Q: The target is a peptidase inhibitor of family I36 from Amycolatopsis: MLAFSFATALPAGAATAPPTASAADGYVYAYTEVGADCHWSNNAPSWGDCTNNVNAVFNNGYMATNDKVNLYWGASYAGAWACIGRGDTWWPLSSGQWIFSWGPGRSGYGQSVQDNIASSKWVSYCGN

The starting binder is a nanobody, numbered sequentially along its chain: QVQLQESGGGLVQAGGSLRLSCAASGRTFSDYTMGWFRQAPGKEREFVAAISRSGDKTKYVDSVKGRFTISRDNSKNTVYLEMNSLKPEDTAVYYCGARNNPRTPVTSPGAYAYWGQGTQVTVSS

In silico complex, binder last:
């Protein structure tokens, strides 16, 4: 190898020390493939530049009553939704692994969340 | 893991054109957002362009917009950089990279774990 080649390996340093306390910062993060990324500490009735443009989501919320995040197909919490737990990273969304599995009969139900999320809300229970 | 090899560099006069290729071997090329970076002597590796997994979204550094075009052909496991209207300041070693970190900005070399060996582009005035 000309330099380090990592198949699935974490960065250099390979977790040489045990994990310490969580570095939660109270944000849910949305990552685009090539554009600007977004993050929110509150409910987001519009994902702005990240609307329908995201391939990874990370819930870095604090441990709290409302520490799960519903990810909605439509703006202003419209349509079906998917629910990401505190501490979870969903990547790559293009794998098709994550779908709008909540809200049967609502727009977007059963569709992949990749490039398809328009709003988000912090919740205590995924079912609303 | 993916292995990357750049080609297509060379010496060209200002105003000229070159097309760089980055061939991937191994598996799962279509799983990677791909980027081109360049490094002039004594400088840090800088972002040039990136392309989404499907090829439908691209990003360029401002200094190359309108002159460079990134593209990919997933059936050939290849990403390209078509460079037109070349300037002496485009002189650098050009590297392709495969992105493995969605949390680090796509414009940062730290977002990429797999790199080619580079191909030299020299633009004479």
């Amino acid at each position: 190898m000309l330099a380090f080649s990592f198949a699935t390996a974490l960065p250099a340093g390979a977790a040489t020390a045990p994990p310490t306390a969580s570095a939660a910062d109270g944000y849910v993060y949305a990552y685009t493939e090539v554009g600007a990324d977004c993050h929110w500490s509150n409910n987001a009735p519009s994902w702005g530049d990240c609307t329908n443009n995201v391939n990874a989501v990370f819930n870095n919320g604090y441990m709290a009553t409302n520490d799960k995040v519903n990810l909605y197909w439509g703006a202003s919490y419209a349509g079906a939704w998917a629910c990401i737990g505190r501490g979870d990273t969903w990547w790559p969304l293009s794998s098709g692994q994550w779908i709008f599995s909540w809200g049967p009969g609502r727009s977007g139900y059963g569709q992949s969340v990749q490039d398809n999320i328009a709003s988000s809300k912090w919740v205590s229970y995924c079912g609303n | 893991q993916v292995q990357l090899q750049e080609s297509g560099g060379g010496l060209v006069q200002a105003g000229g054109s070159l097309r760089l290729s980055c061939a991937a071997s191994g598996r799962t090329f279509s799983d990677y957002t791909m980027g081109w970076f360049r490094q002039a002597p004594g400088k840090e590796r800088e972002f040039v362009a990136a392309i989404s997994r499907s090829g439908d979204k691209t990003k360029y550094v401002d200094s190359v917009k309108g002159r460079f075009t990134i593209s990919r052909d997933n059936s050939k496991n290849t990403v390209y950089l078509e460079m037109n209207s070349l300037k002496p300041e485009d002189t650098a070693v050009y590297y392709c990279g495969a992105r493995n970190n969605p949390r680090t900005p796509v414009t940062s070399p730290g977002a990429y774990a797999y790199w080619g060996q580079g191909t030299q582009v020299t633009v004479s005035s």

A: All structures and binding effects discussed here are computed predictions, not experimental measurements.

Q: What does Ser54→Arg/Arg103→Phe do to the binder?

A: Predicted affinity is higher, and this mutant becomes the reference. In CDR3, Arg103 lies against the target's Tyr31 and Phe58 and hydrogen-bonds to its Thr89. Phe103 instead packs against target Tyr31, Ala56, Thr89 and Trp91, a largely nonpolar patch that plausibly suits an aromatic ring. In CDR2, Ser54 has no lasting contact, while Arg54 brushes target Gln114 and Asp115. The binder shifts, and its Lys57 loses a salt bridge to target Asp115. Neither swap can be credited alone.

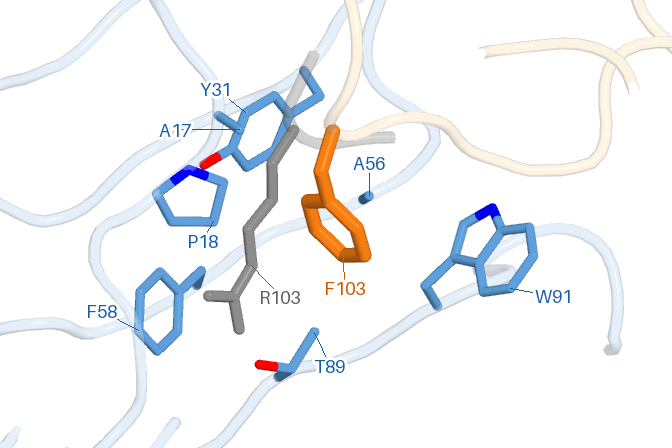
Arg103→Phe, with the old side chain gray, the new one orange and target residues blue, including Tyr31, Ala56, Thr89 and Trp91. These views use one predicted model apiece and draw its polar contacts as dashes; the discussion ignores those that don't recur across predictions.

Q: How does Arg99→Glu/Phe103→Val compare with that?

A: It is predicted to bind worse, so the reference stands. Binder Arg99 donates a hydrogen bond to the backbone of target Glu33, whereas Glu99 finds no stable partner. Val103 keeps target Tyr31 but trades the rest of the ring's contacts for target Pro18 and Pro19. The binder moves and regains its Lys57 salt bridge, which apparently does not make up for the losses.

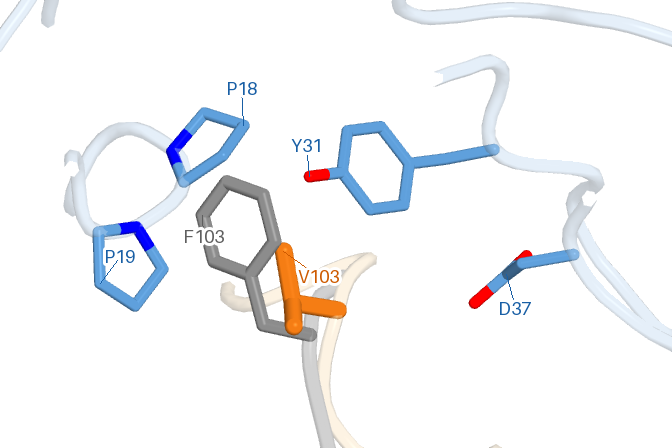
Phe103→Val near target Pro18, Pro19 and Tyr31, with the old binder superimposed on the new pose.

Q: What about Lys57→Ile/Pro102→Met?

A: Predicted affinity is far lower. In the reference, Lys57 rests against target Asn53, and Pro102 against target Ala56 and Trp91. The mutant cannot be placed reliably, so its contacts are unknown. Proline's compact, rigid ring may shape CDR3 for this surface, though losing the lysine could also matter.

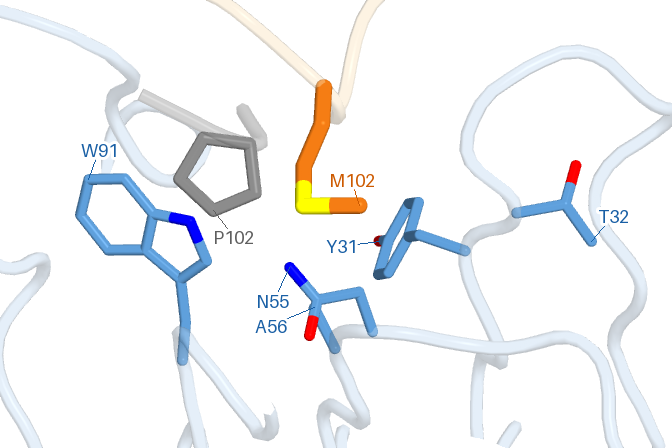
Pro102→Met beside target Tyr31, Ala56 and Trp91.

Q: And Ser52→Tyr on its own?

A: That swap is predicted to be very harmful. The binder's small Ser52 sits against target Glu33, and with tyrosine there is no trustworthy model of the complex. The likely reason is that a bulky ring has no room here.

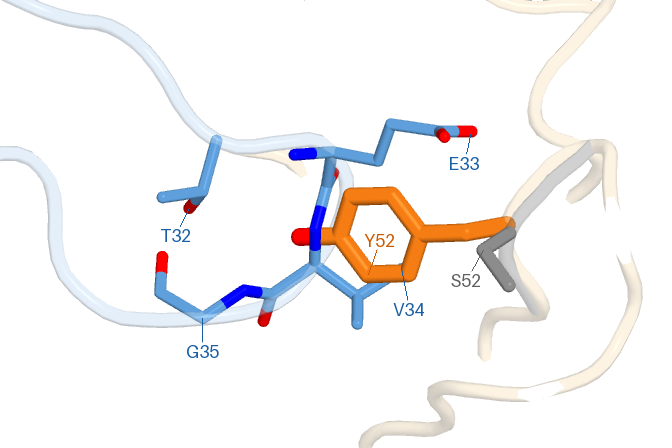
Ser52→Tyr overlaid on the reference pose, near target Glu33 and Val34.

Q: What happens with Pro102→Asn/Phe103→Trp?

A: The mutant is predicted to bind much more weakly. Both original residues lie against target Ala56 and Trp91, and no dependable arrangement emerges for their replacements. Asparagine may be too polar or flexible, or tryptophan too large. Keeping position 103 aromatic is not enough in this pairing.

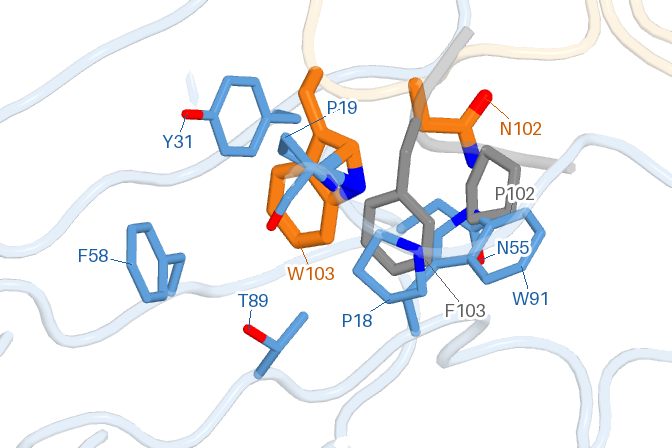
Pro102→Asn/Phe103→Trp among target Tyr31, Phe58, Thr89 and Trp91.

Q: How does Arg53→Ser fare?

A: It is predicted to improve binding and joins the reference. Binder Arg53 packs against target Glu33 and Gln114 and forms salt bridges with target Glu33 and Asp115. Ser53 gives up the bridges, keeps the backbone hydrogen bond to Glu33, and adds hydrogen bonds to Glu33 and Gln114.

As the pose adjusts, binder Asp31 gains a backbone hydrogen bond to target Ser94 and contact with its Ser95, and binder Arg54 bonds to the backbone of target Gln114. Binder Phe103 leaves target Ala56. A small polar side chain seems to let the loops settle in a way that outweighs the lost charge pairs.

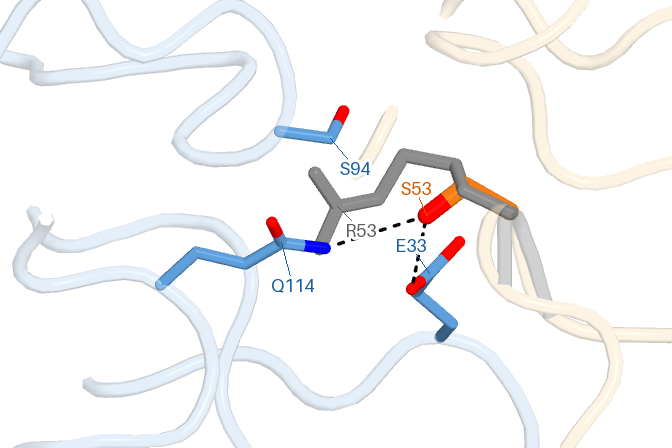
Arg53→Ser near target Glu33, Ser94 and Gln114, with the old binder superimposed on the new pose.

Q: What comes of Tyr32→Phe/Asn100→Leu?

A: The pair is predicted to impair binding and is dropped. Binder residue 32 only grazes target Glu33 with either ring. Leu100 packs against target Trp91, which Asn100 hardly reaches. That looks like a gain, so the contacts do not explain the result.

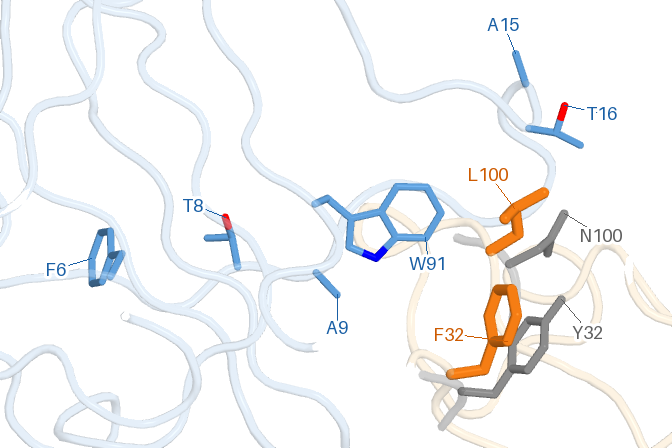
Tyr32→Phe/Asn100→Leu with target residues including Phe6, Thr16 and Trp91.

Q: And Thr28→Val/Thr58→Leu?

A: These swaps are predicted to be harmless, but bring no clear gain and are not kept. Binder position 28 has no persistent contact before or after, and position 58 only skims target Val34 in both. They probably lie too far to the edge for extra hydrophobicity to count.

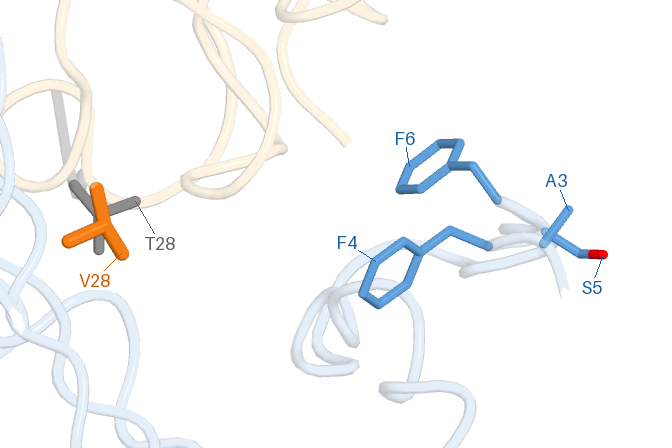
Thr28→Val with target Ala3, Phe4, Ser5 and Phe6.

Q: What is the effect of Phe29→Met/Phe103→Leu?

A: This mutant is predicted to bind far worse. In the current reference, Phe103 touches target Pro19, Tyr31 and Thr89; leucine loses Thr89, and the binder shifts. Binder residue 29 makes no regular target contact in either form, but phenylalanine there commonly supports the CDR1 fold. The cost could come from either missing ring.

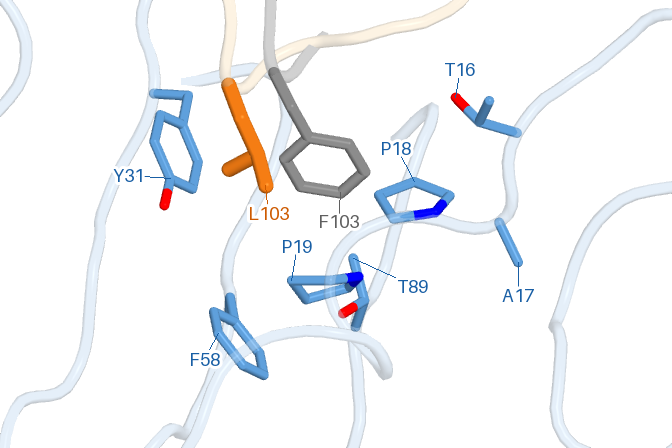
Phe103→Leu beside target Pro19, Tyr31 and Thr89.

Q: What about Ser52→Arg/Val106→Arg?

A: Predicted affinity is much lower. Binder Ser52 and Val106 fit against target Glu33 and Val34, respectively, and the mutant has no convincing docked position. Arginine might look like a partner for Glu33, but crowding is plausible, as with tyrosine at 52. The other arginine also puts a charge where two valines meet.

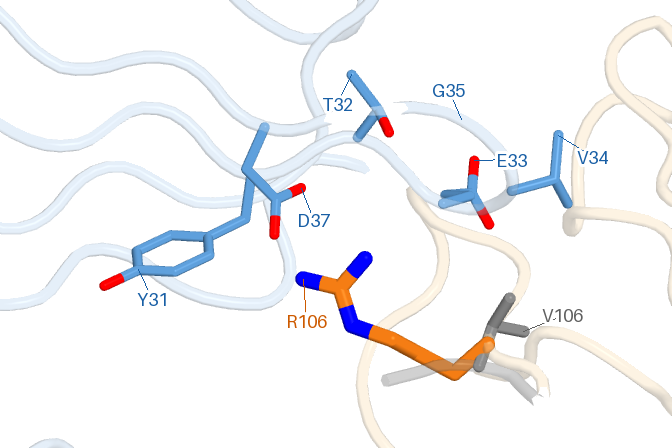
Val106→Arg overlaid on the reference pose, near target Glu33, Val34 and Asp37.

Q: How does Asp31→Ile/Pro105→Thr turn out?

A: It is predicted to bind more tightly, and both swaps enter the reference. Like Asp31, binder Ile31 makes a backbone hydrogen bond to target Ser94 and touches its Ser95, but it also packs against Ser94. Neither proline nor threonine at binder position 105 holds a target contact. The pose shifts, and the gain could reflect the added packing, a change in CDR3 flexibility, or both.

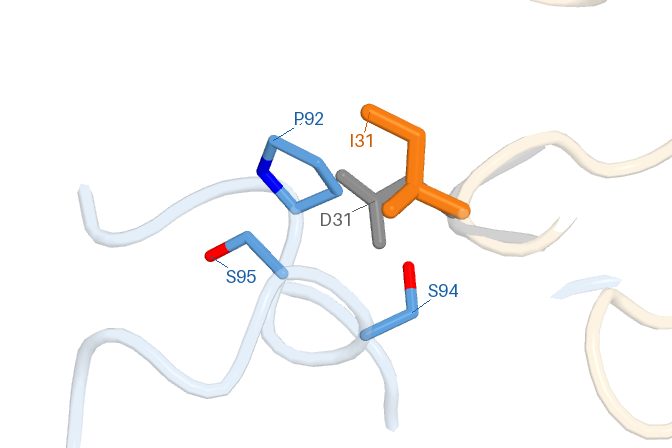
Asp31→Ile near target Pro92, Ser94 and Ser95, with the old binder superimposed on the new pose.

Q: What does Thr33→Arg do?

A: It is predicted to impair binding severely. The binder's Thr33 hydrogen-bonds to the target's Glu33, and with arginine the complex is no longer modelled with confidence. The position appears to need a short hydrogen-bonding side chain, and opposite charge is no substitute for fit.

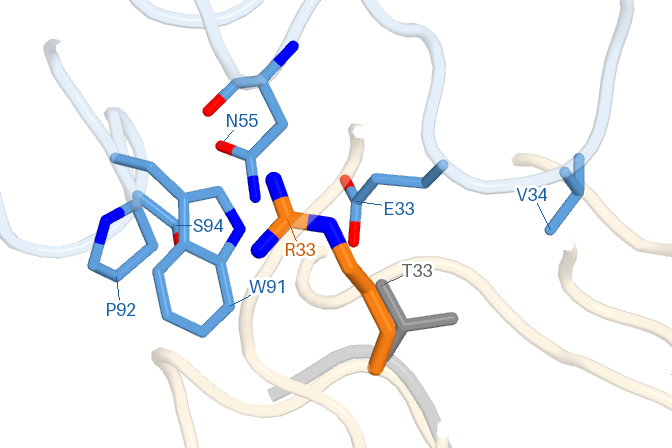
Thr33→Arg overlaid on the reference pose, near target Glu33, Asn55 and Trp91.

Q: And Ser53→Ile/Lys59→Gly?

A: Together they are predicted to be very harmful. Binder Ile53 retains the backbone bond to target Glu33 and packs against it, but has no hydroxyl for serine's other bonds to target Glu33 and Gln114. Gly59 scarcely reaches target Val34, on which Lys59 rests. In the shifted pose, binder Arg99 gains a bond to the backbone of target Thr32, while binder Ile31 stops packing against target Ser94. Either swap could be responsible.

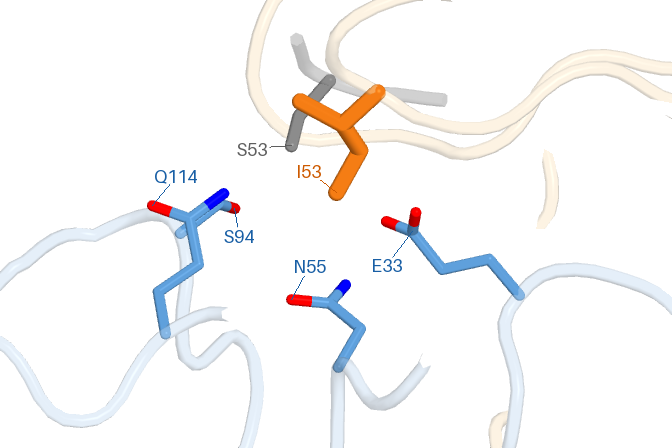
Ser53→Ile beside target Glu33, Ser94 and Gln114.

Q: What happens with Arg54→Asp/Pro102→Glu?

A: The mutant is predicted to bind far more weakly. By now binder Arg54 packs against and hydrogen-bonds to target Gln114 and forms a salt bridge with target Asp115. Binder Pro102 meets target Tyr31, Ala56 and Trp91. The new residues cannot be located reliably, but aspartate would presumably repel Asp115, and glutamate would bring charge to a nonpolar patch.

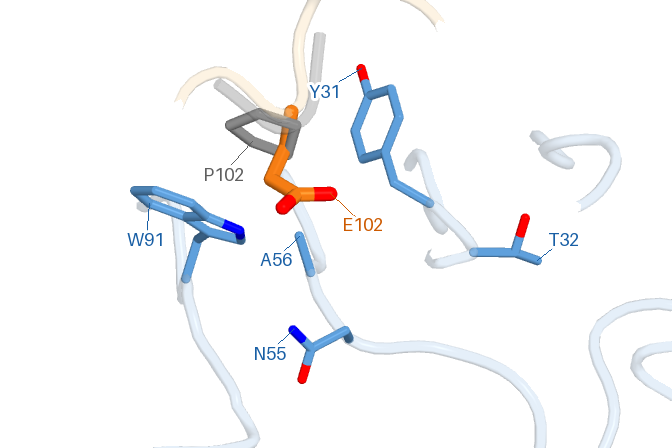
Pro102→Glu overlaid on the reference pose, near target Tyr31, Ala56 and Trp91.

Q: How about Ala50→Glu/Arg54→Leu?

A: Predicted affinity is again far lower, with no credible bound structure. Leucine cannot reproduce arginine's polar bonds to target Gln114 and Asp115. Binder Ala50 lightly touches target Val34, where a larger, charged glutamate may be hard to accommodate. The two effects cannot be separated.

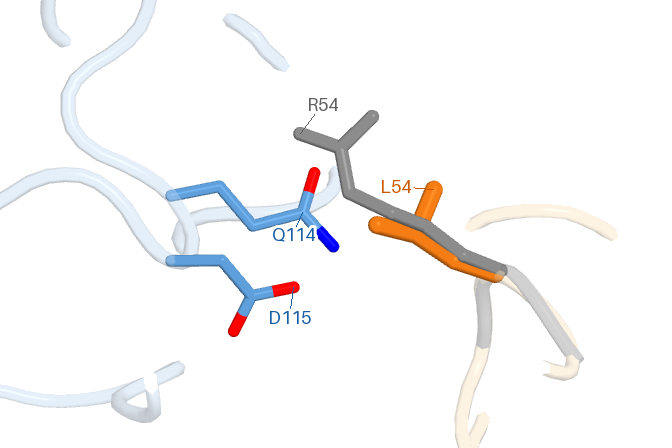
Arg54→Leu overlaid on the reference pose, near target Gln114 and Asp115.

Q: What does Tyr32→Leu/Lys57→Arg change?

A: Predicted affinity is about the same, and the reference stays. Binder Tyr32 just grazes target Glu33, whereas Leu32 leans on target Trp91 in a shifted pose. Arg57 keeps lysine's packing against target Asn53 and adds a hydrogen bond to it, but lacks the salt bridge to target Asp115. Gains and losses may cancel.

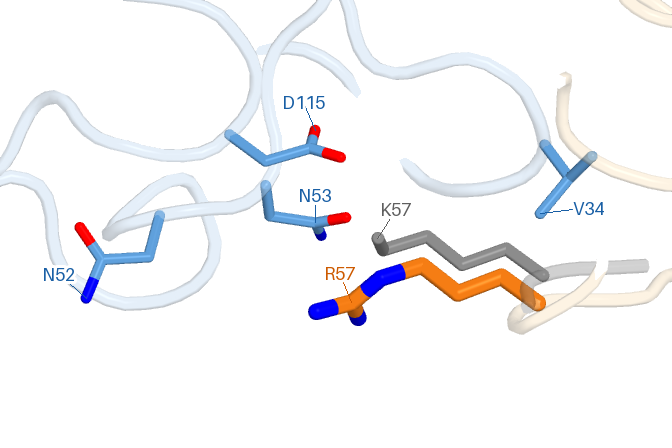
Lys57→Arg beside target Asn53 and Asp115.

Q: And Ser52→Lys/Arg54→Tyr?

A: It is predicted to bind much worse, and its placement on the target is uncertain. Lysine may overfill the space binder Ser52 occupies against target Glu33, in line with the other large residues there. Tyrosine also lacks the charge that pairs binder Arg54 with target Asp115.

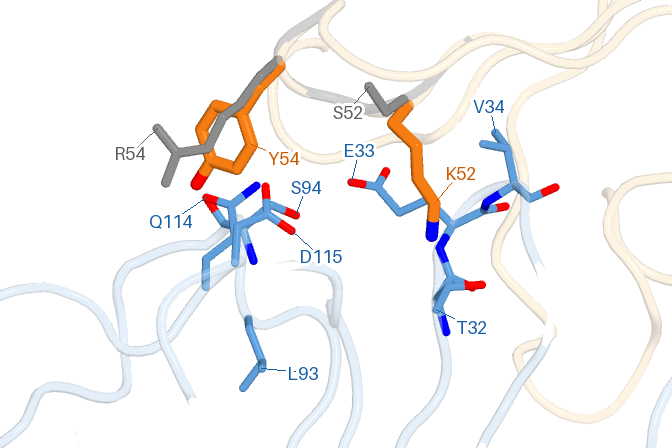
Ser52→Lys/Arg54→Tyr overlaid on the reference pose, near target Glu33, Gln114 and Asp115.

Q: Which design comes out best overall?

A: The one carrying Asp31→Ile/Arg53→Ser/Ser54→Arg/Arg103→Phe/Pro105→Thr. It is predicted to bind far more tightly than the starting nanobody, with a confidently modelled interface. Its sequence is: QVQLQESGGGLVQAGGSLRLSCAASGRTFSIYTMGWFRQAPGKEREFVAAISSRGDKTKYVDSVKGRFTISRDNSKNTVYLEMNSLKPEDTAVYYCGARNNPFTTVTSPGAYAYWGQGTQVTVSS

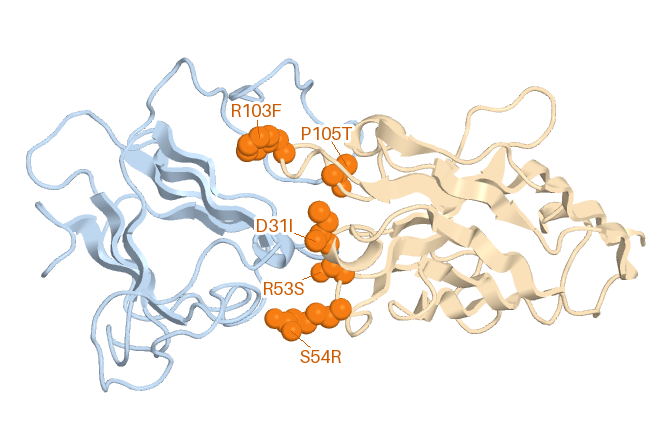
The final complex, with the target pale blue, the binder pale orange and side chains that differ from the start as orange spheres.

Q: So what does this target want from a binder?

A: The predictions favor small polar residues around target Glu33: binder Thr33, Ser52 and Ser53. This is the firmest lesson, since single swaps at each position favor the small residue over a bulky one, even a positively charged arginine at 33 or 53. Binder Arg99 adds a hydrogen bond to that glutamate's backbone.

Positive charge appears better placed at binder Arg54 and Lys57, which pair with target Asp115. Nonpolar packing comes from binder Pro102 against target Tyr31, Ala56 and Trp91, and binder Phe103 against target Pro18 and Tyr31. Binder Lys59 and Val106 cover target Val34, and binder Ile31 rests on target Ser94 and Ser95. These preferences come from paired swaps, so each is less certain.

The predictions argue against crowding target Glu33, bringing acidic residues to binder positions 50, 54, 99 or 102, and replacing the binder's Arg54, Pro102 or Phe103. They also show that an added contact does not by itself mean higher predicted affinity.